# Shaping a nanobody against NrdH-redoxin

The target is NrdH-redoxin from Bacillaceae, a small redox protein of the thioredoxin family. The binder, a nanobody, meets it along one helix and the neighbouring loops and strands.

Target sequence: MEVTLYTRPGCTLCEEARQDIEALAEDYEFQFRQVNIDEDPVLLEKYSSRIPVVAIDGEEVLVTRVSRYRFRKALEARQGRAVAGKESVDRER

Starting nanobody: QVQLVESGGGLVQAGGSLRLSCAASGFIVSEEPMAWYRQAPGKEREWVAAILRSGDETKYADSVKGRFTISRDNAKNTVYLQMNSLKPEDTAVYYCYVVLGRVYWGQGTQVTVSA

Structure prediction before any mutation:
Amino acid sequence: MEVTLYTRPGCTLCEEARQDIEALAEDYEFQFRQVNIDEDPVLLEKYSSRIPVVAIDGEEVLVTRVSRYRFRKALEARQGRAVAGKESVDRER
Amino acid sequence: QVQLVESGGGLVQAGGSLRLSCAASGFIVSEEPMAWYRQAPGKEREWVAAILRSGDETKYADSVKGRFTISRDNAKNTVYLQMNSLKPEDTAVYYCYVVLGRVYWGQGTQVTVSA
Repeated sequence: MEVTLYTRPGCTLCEEARQDIEALAEDYEFQFRQVNIDEDPVLLEKYSSRIPVVAIDGEEVLVTRVSRYRFRKALEARQGRAVAGKESVDRER
Repeated sequence: QVQLVESGGGLVQAGGSLRLSCAASGFIVSEEPMAWYRQAPGKEREWVAAILRSGDETKYADSVKGRFTISRDNAKNTVYLQMNSLKPEDTAVYYCYVVLGRVYWGQGTQVTVSA
């Protein structure tokens, strides 16, 4: 499972998103990569007003608003699990 | 169903030319920005050329400017890469690319430029 963060230099929200993704890397198994959209005119056109964008295995799962809660939910949906509780389910039965 | 199929690769001598084609289905090429990437052996994929949604605005990596031309034929739903003045360092697998809620790649077409 590969997690991609579409970002650009100077994007404060993107840096916050990076930190949230890295915080969950100890709890969930995934490869993490960052892509600078300034280096790809297609990505720039598609994402410049939408960053940070998080994709899992190439599919956009979070756009602009990224948090640990939202990212955990997206990871668990892909692994067939959900975090239990008011805000999340640890495991899907 | 989004599908991209590249063709037109082959073996060519330095200084030669090739035209690559990317036949698209499942979306309309004139409505999306599209690009070509390439990957040489042992290297990461690198962007080569793009054609943007707003008409025919085109962009190129510095290494190919003046030698490569990206274009599209909307009637055939196909994007092209015309490669002129080819050099051995252009040897790579060339991939067509679009973003539609996820990244889509074609299978690639091999270009080999001999000295």

Every structure and outcome here is computed, with no laboratory measurement of affinity behind it. Residues are numbered sequentially along each chain, not by an antibody scheme. Each round changes the current lead, the best nanobody so far, beginning with the starting design.

## Round 1: A50L

Would A50L tighten or loosen the grip on the target?

It is predicted to loosen it greatly. Ala50, in the binder's CDR2 loop, rests against target Pro41. With leucine there, no reliable binding arrangement emerges, which suggests room for a methyl group and little more.

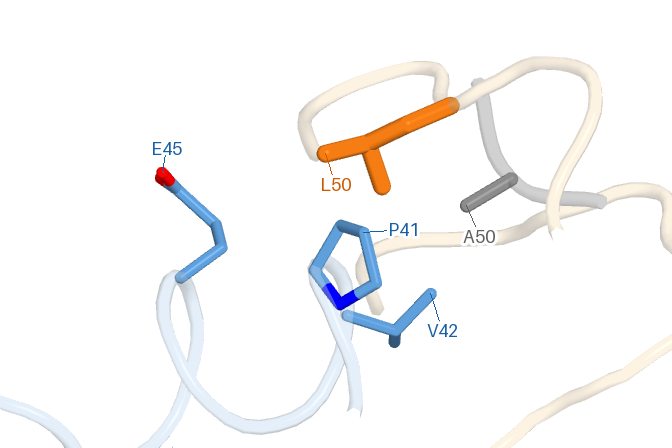
A50L beside target Pro41, Val42 and Glu45, with the old side chain gray, the new one orange and target residues blue. Dashes in these pictures mark polar contacts in a single prediction; the description keeps to bonds found in a majority of the models.

## Round 2: G101W

Does G101W reduce how well the binder holds on?

Yes, the predicted hold is far weaker. Gly101 in CDR3 forms a backbone-to-backbone hydrogen bond with target Glu60. Tryptophan leaves the docking uncertain, perhaps because this close approach depends on glycine's small size and flexibility.

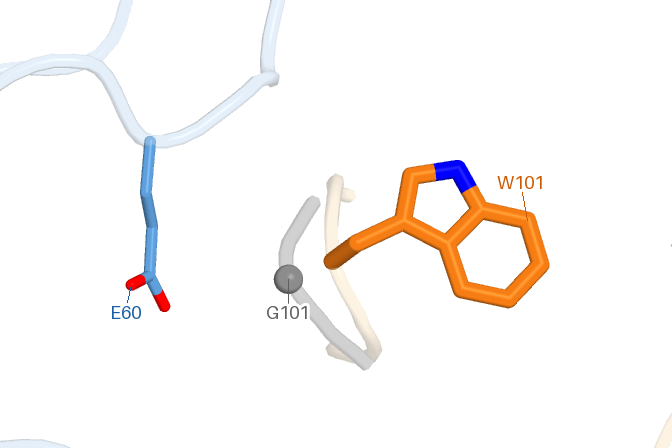
G101W with target Glu60.

## Round 3: L52D

Suppose someone swaps in L52D. Is that an upgrade for binding?

No, it is a predicted downgrade. Leu52 in CDR2 lies against target Pro41 and Glu45. Aspartate gives up that packing and puts a negative charge near Glu45, a likely repulsion. Binder Arg102 gains a hydrogen bond to the backbone of target Asp57, evidently too little to compensate.

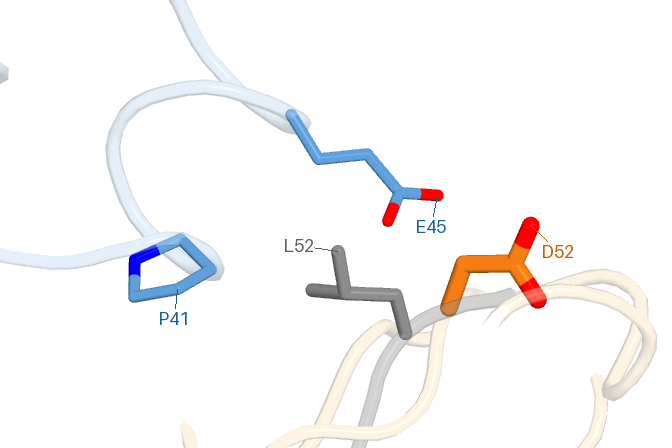
L52D with target Pro41 and Glu45.

## Round 4: A50V

Does A50V improve complementarity at the interface?

No, modelled binding worsens sharply. Valine is smaller than leucine, yet it too replaces alanine's contact with target Pro41 with an unresolved complex. Even modest extra bulk seems to crowd this spot.

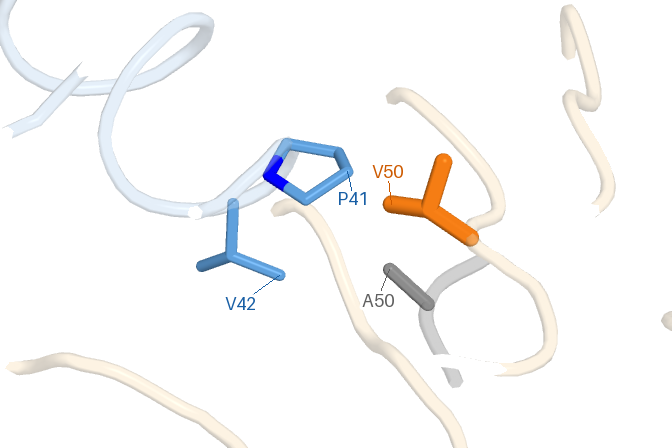
A50V with target Pro41 and Val42.

## Round 5: P33V, R53L and Y97H

Do P33V, R53L and Y97H together weaken or strengthen the association?

They are predicted to weaken it greatly. In the current lead, CDR1's Pro33 sits against target Val42, Glu45 and Lys46, and CDR2's Arg53 forms a salt bridge with Glu45. CDR3's Tyr97 hydrogen-bonds to target Asp40 and touches Val42. The variant has no dependable placement, and the blame cannot be divided among the three changes.

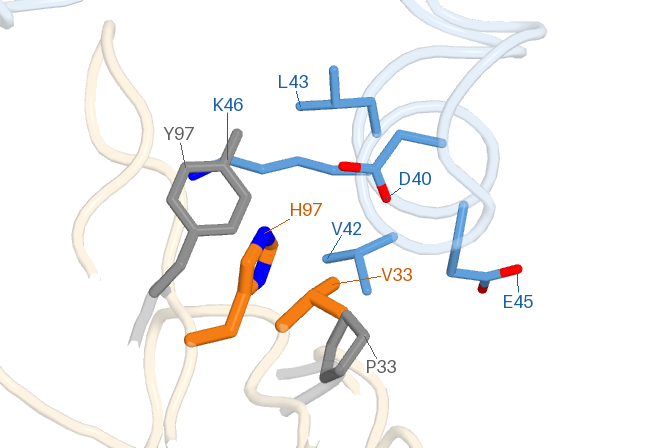
P33V and Y97H with target Asp40, Val42, Leu43, Glu45 and Lys46.

## Round 6: Y97F, R102K and V103N

Does the variant with Y97F, R102K and V103N gain or lose affinity?

It loses predicted affinity. All three changes lie in CDR3. Phenylalanine lacks the hydroxyl that Tyr97 offers target Asp40, lysine shortens the side chain that pairs with target Glu59, and asparagine replaces a valine whose backbone bonds to target Gly58. With the resulting complex uncertain, any of them could contribute.

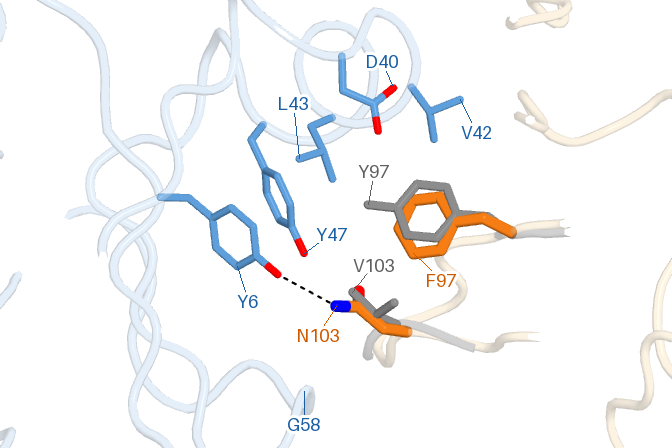
Y97F and V103N with target Tyr6, Asp40, Val42, Leu43, Tyr47 and Gly58.

## Round 7: G101I

Would G101I tighten or loosen the grip?

The modelled grip loosens severely. As with tryptophan, no convincing docking remains. Isoleucine branches close to the backbone and may hinder the shape CDR3 needs to reach target Glu60.

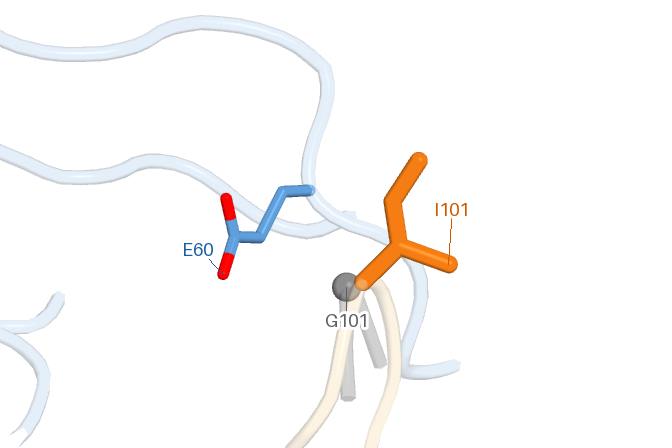
G101I with target Glu60.

## Round 8: P33H, M34V and R102S

Do P33H, M34V and R102S reduce the binder's hold?

Yes, a steep reduction is predicted. Histidine replaces the compact proline lying on the target helix, valine replaces a CDR1 methionine that only grazes target Val42, and serine cannot supply Arg102's salt bridge to target Glu59. The binder's position becomes unclear, and no single cause stands out.

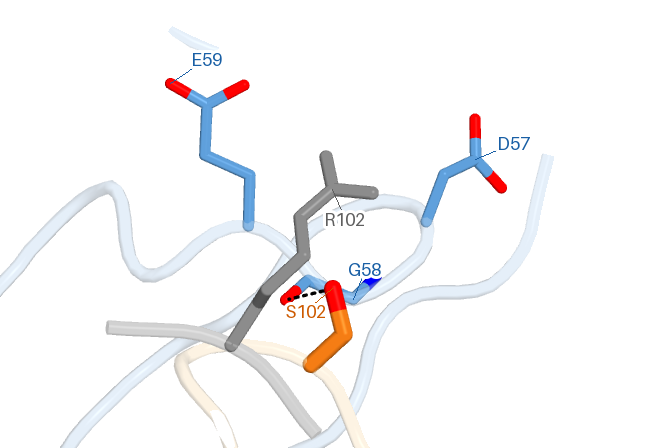
R102S with target Asp57, Gly58 and Glu59.

## Round 9: V103N

Suppose V103N goes in alone. Is that an upgrade?

No, it is a computed downgrade, so this change could account for the loss in round 6. Val103 bonds to target Gly58 through its backbone, which asparagine could also do, yet the variant finds no trustworthy fit. The contacts do not explain why.

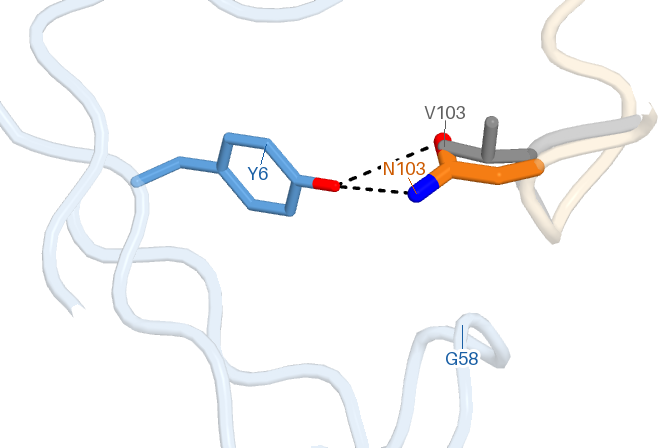
V103N with target Tyr6 and Gly58.

## Round 10: A35P, L100N and V103Y

Do A35P, L100N and V103Y improve complementarity?

No, predicted binding is much worse, and the docking is unsettled. Ala35 in CDR1 and Leu100 in CDR3 only brush target Val42 and Lys46, respectively. Proline might distort the binder's strand, or tyrosine might crowd the approach to target Gly58, but neither is tested alone.

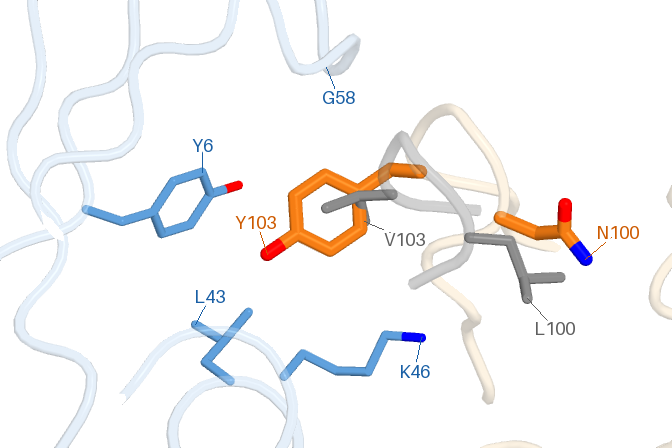
V103Y and L100N with target Tyr6, Leu43, Lys46 and Gly58, the variant laid onto the earlier design's pose.

## Round 11: M34W, A50V and V99L

Does combining M34W, A50V and V99L weaken or strengthen the association?

It weakens the modelled association greatly, leaving no credible arrangement. All three add bulk, including at CDR3's Val99, which touches target Lys46 and hydrogen-bonds to it through the backbone. A50V alone already brings a large loss, so little can be inferred about the other two.

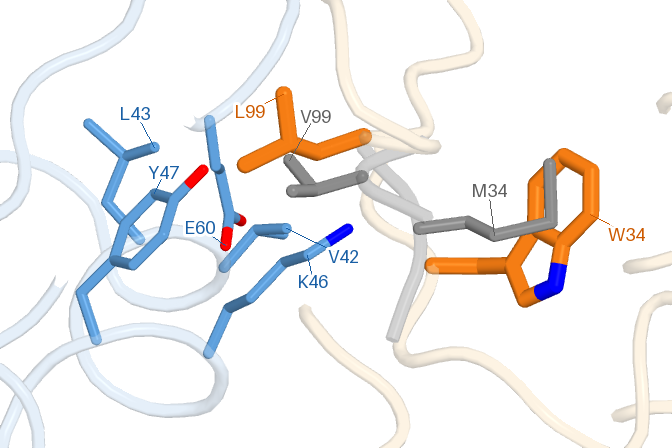
V99L and M34W with target Val42, Leu43, Lys46, Tyr47 and Glu60.

## Round 12: R53L

Does R53L by itself gain or lose affinity?

It gains predicted affinity and becomes the current lead. The salt bridge to target Glu45 gives way to a hydrogen bond from Leu53's backbone to the same residue. Framework Trp47 also gains a hydrogen bond to the backbone of target Glu39. Exposed salt bridges are often worth little, and losing this one may let CDR2 settle more snugly. Round 5's loss therefore probably involves its other changes.

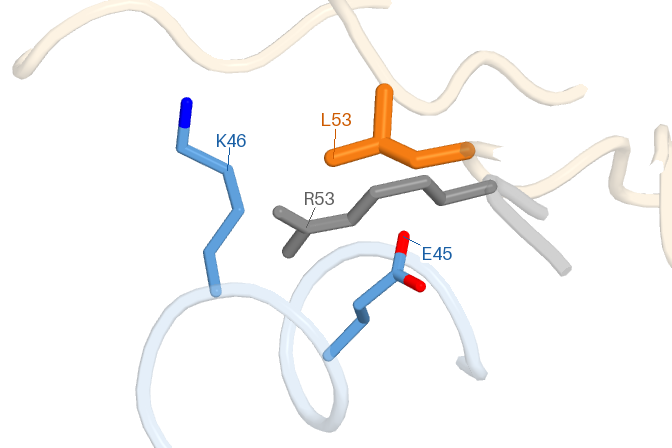
R53L with target Glu45 and Lys46.

## Round 13: Y97W, L100I and R102F

Would Y97W, L100I and R102F tighten or loosen the grip?

They are expected to loosen it drastically. In the current lead, binder Arg102 now pairs with target Glu2 and lies against Asp57, an acidic setting ill suited to phenylalanine. Tryptophan removes the hydroxyl facing target Asp40, while isoleucine reshapes a marginal contact with target Lys46 and Gly58. No clear complex emerges to separate these effects.

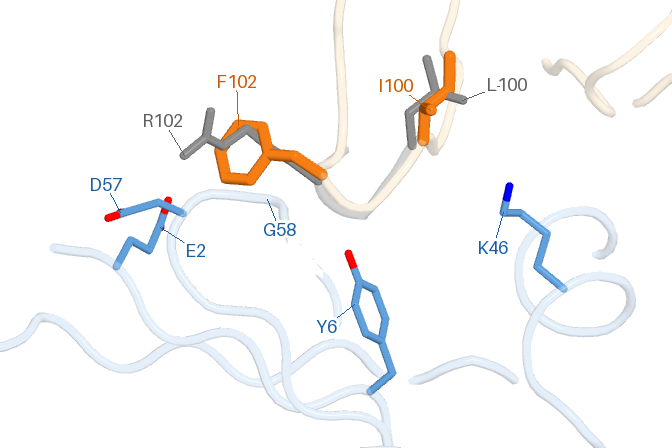
R102F and L100I with target Glu2, Tyr6, Lys46, Asp57 and Gly58.

## Round 14: G101R

Does G101R reduce the binder's hold?

Yes, the computed hold is reduced. Gly101's backbone now hydrogen-bonds to target Tyr6. With arginine, CDR3 returns to its starting contacts with target Gly58, Glu59 and Glu60, bringing binder Arg102 near the like-charged target Arg78. Binder Trp47 loses its bond to target Glu39, and both it and Tyr97 lose packing against target Asp40. The added side chain seems to displace the loop.

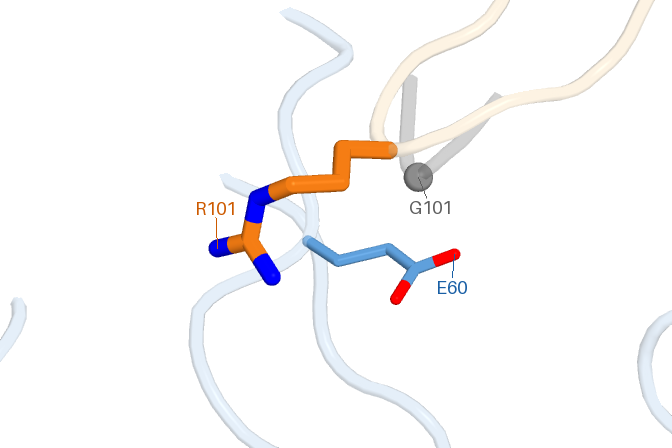
G101R with target Glu60, the old binder laid onto the new pose.

## Round 15: D56N, T58K and V103Q

Suppose someone swaps in D56N, T58K and V103Q. Is that an upgrade?

Yes, it is a predicted upgrade, and all three carry forward. Where Val103 only skims target Tyr6, glutamine hydrogen-bonds to target Arg33 and rests on Val35, although binder Trp47 loses its bond to target Glu39. CDR2 positions 56 and 58 make no lasting target contact before or after, but their more positive charge may suit this acidic surface. Glutamine's reach is a plausible explanation, though the credit belongs to the set.

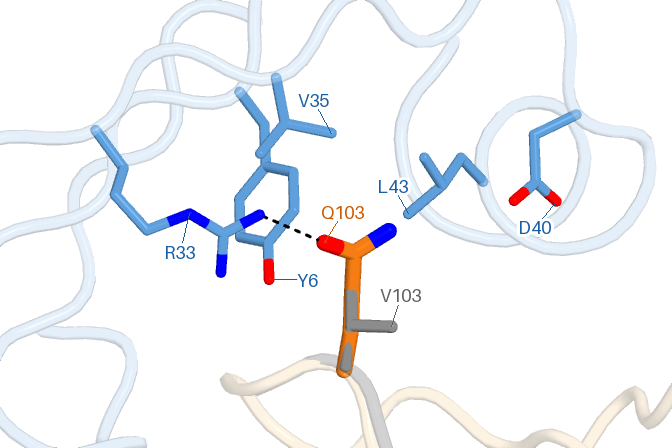
V103Q with target Tyr6, Arg33, Val35, Asp40 and Leu43.

## Round 16: G101I

Does G101I improve complementarity in this newer lead?

No, predicted binding falls sharply. Glycine's backbone bond to target Tyr6 gives way to glancing contacts with Gly58, Glu59 and Glu60. Binder Arg102 loses target Glu2 and Asp57, and binder Gln103 loses its bond to target Arg33. One side chain apparently unseats this whole stretch of CDR3.

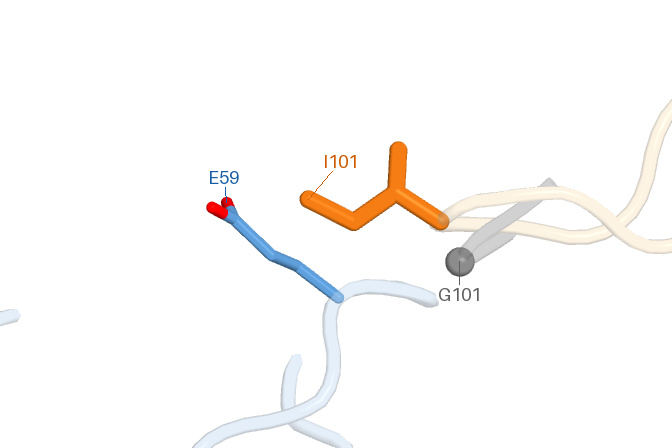
G101I with target Glu59, the old binder laid onto the new pose.

## Round 17: L52I

Does L52I weaken or strengthen the association?

It is predicted to weaken it. Isoleucine keeps the packing against target Glu45 but loses Pro41, and binder Leu53 loses its backbone bond to Glu45. Since aspartate also fares worse, leucine's shape probably matters along with its hydrophobicity.

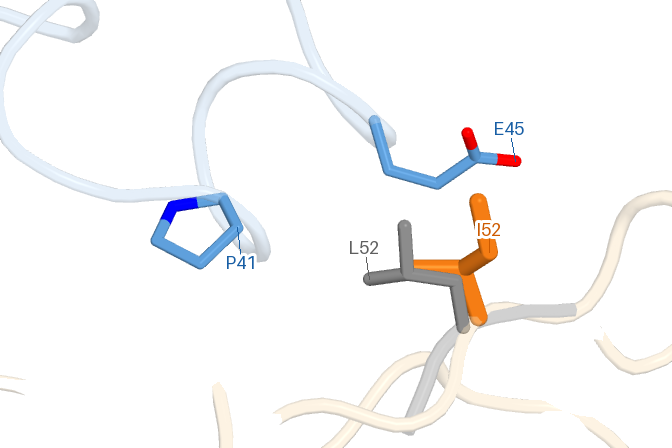
L52I with target Pro41 and Glu45.

## What the target wants

The best design comes from round 15 and carries R53L, D56N, T58K and V103Q. Its interface is confidently modelled, and its predicted binding is far better than at the start.

Final nanobody: QVQLVESGGGLVQAGGSLRLSCAASGFIVSEEPMAWYRQAPGKEREWVAAILLSGNEKKYADSVKGRFTISRDNAKNTVYLQMNSLKPEDTAVYYCYVVLGRQYWGQGTQVTVSA

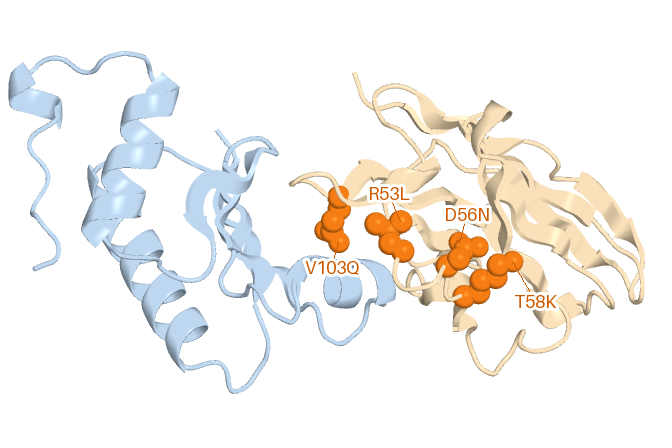
The final complex, with the target pale blue, the binder pale orange and side chains that differ from the start as orange spheres.

The predictions favor compact, nonpolar packing along the target helix. Binder Trp47, Ala50 and Leu52 surround target Pro41, while binder Pro33 and Val99 cover target Val42 and Lys46. Polar contacts frame this patch: binder Tyr37 and Tyr97 hydrogen-bond to target Asp40, binder Glu32 pairs with target Lys46, and binder Ser54 and the backbone of Leu53 bond to target Glu45. Leucine is preferred to arginine at 53, despite the lost salt bridge.

In CDR3, they favor glycine at 101, whose backbone reaches target Tyr6. The best design also has arginine at 102 for target Glu2 and a long, polar glutamine at 103 for target Arg33 and Val35. Those two preferences, like the ones at binder positions 33, 97 and 99, are less certain because they rest on combined changes.

The predictions argue against enlarging binder Ala50, adding a bulky side chain at 101, putting aspartate or isoleucine at 52, or using asparagine at 103.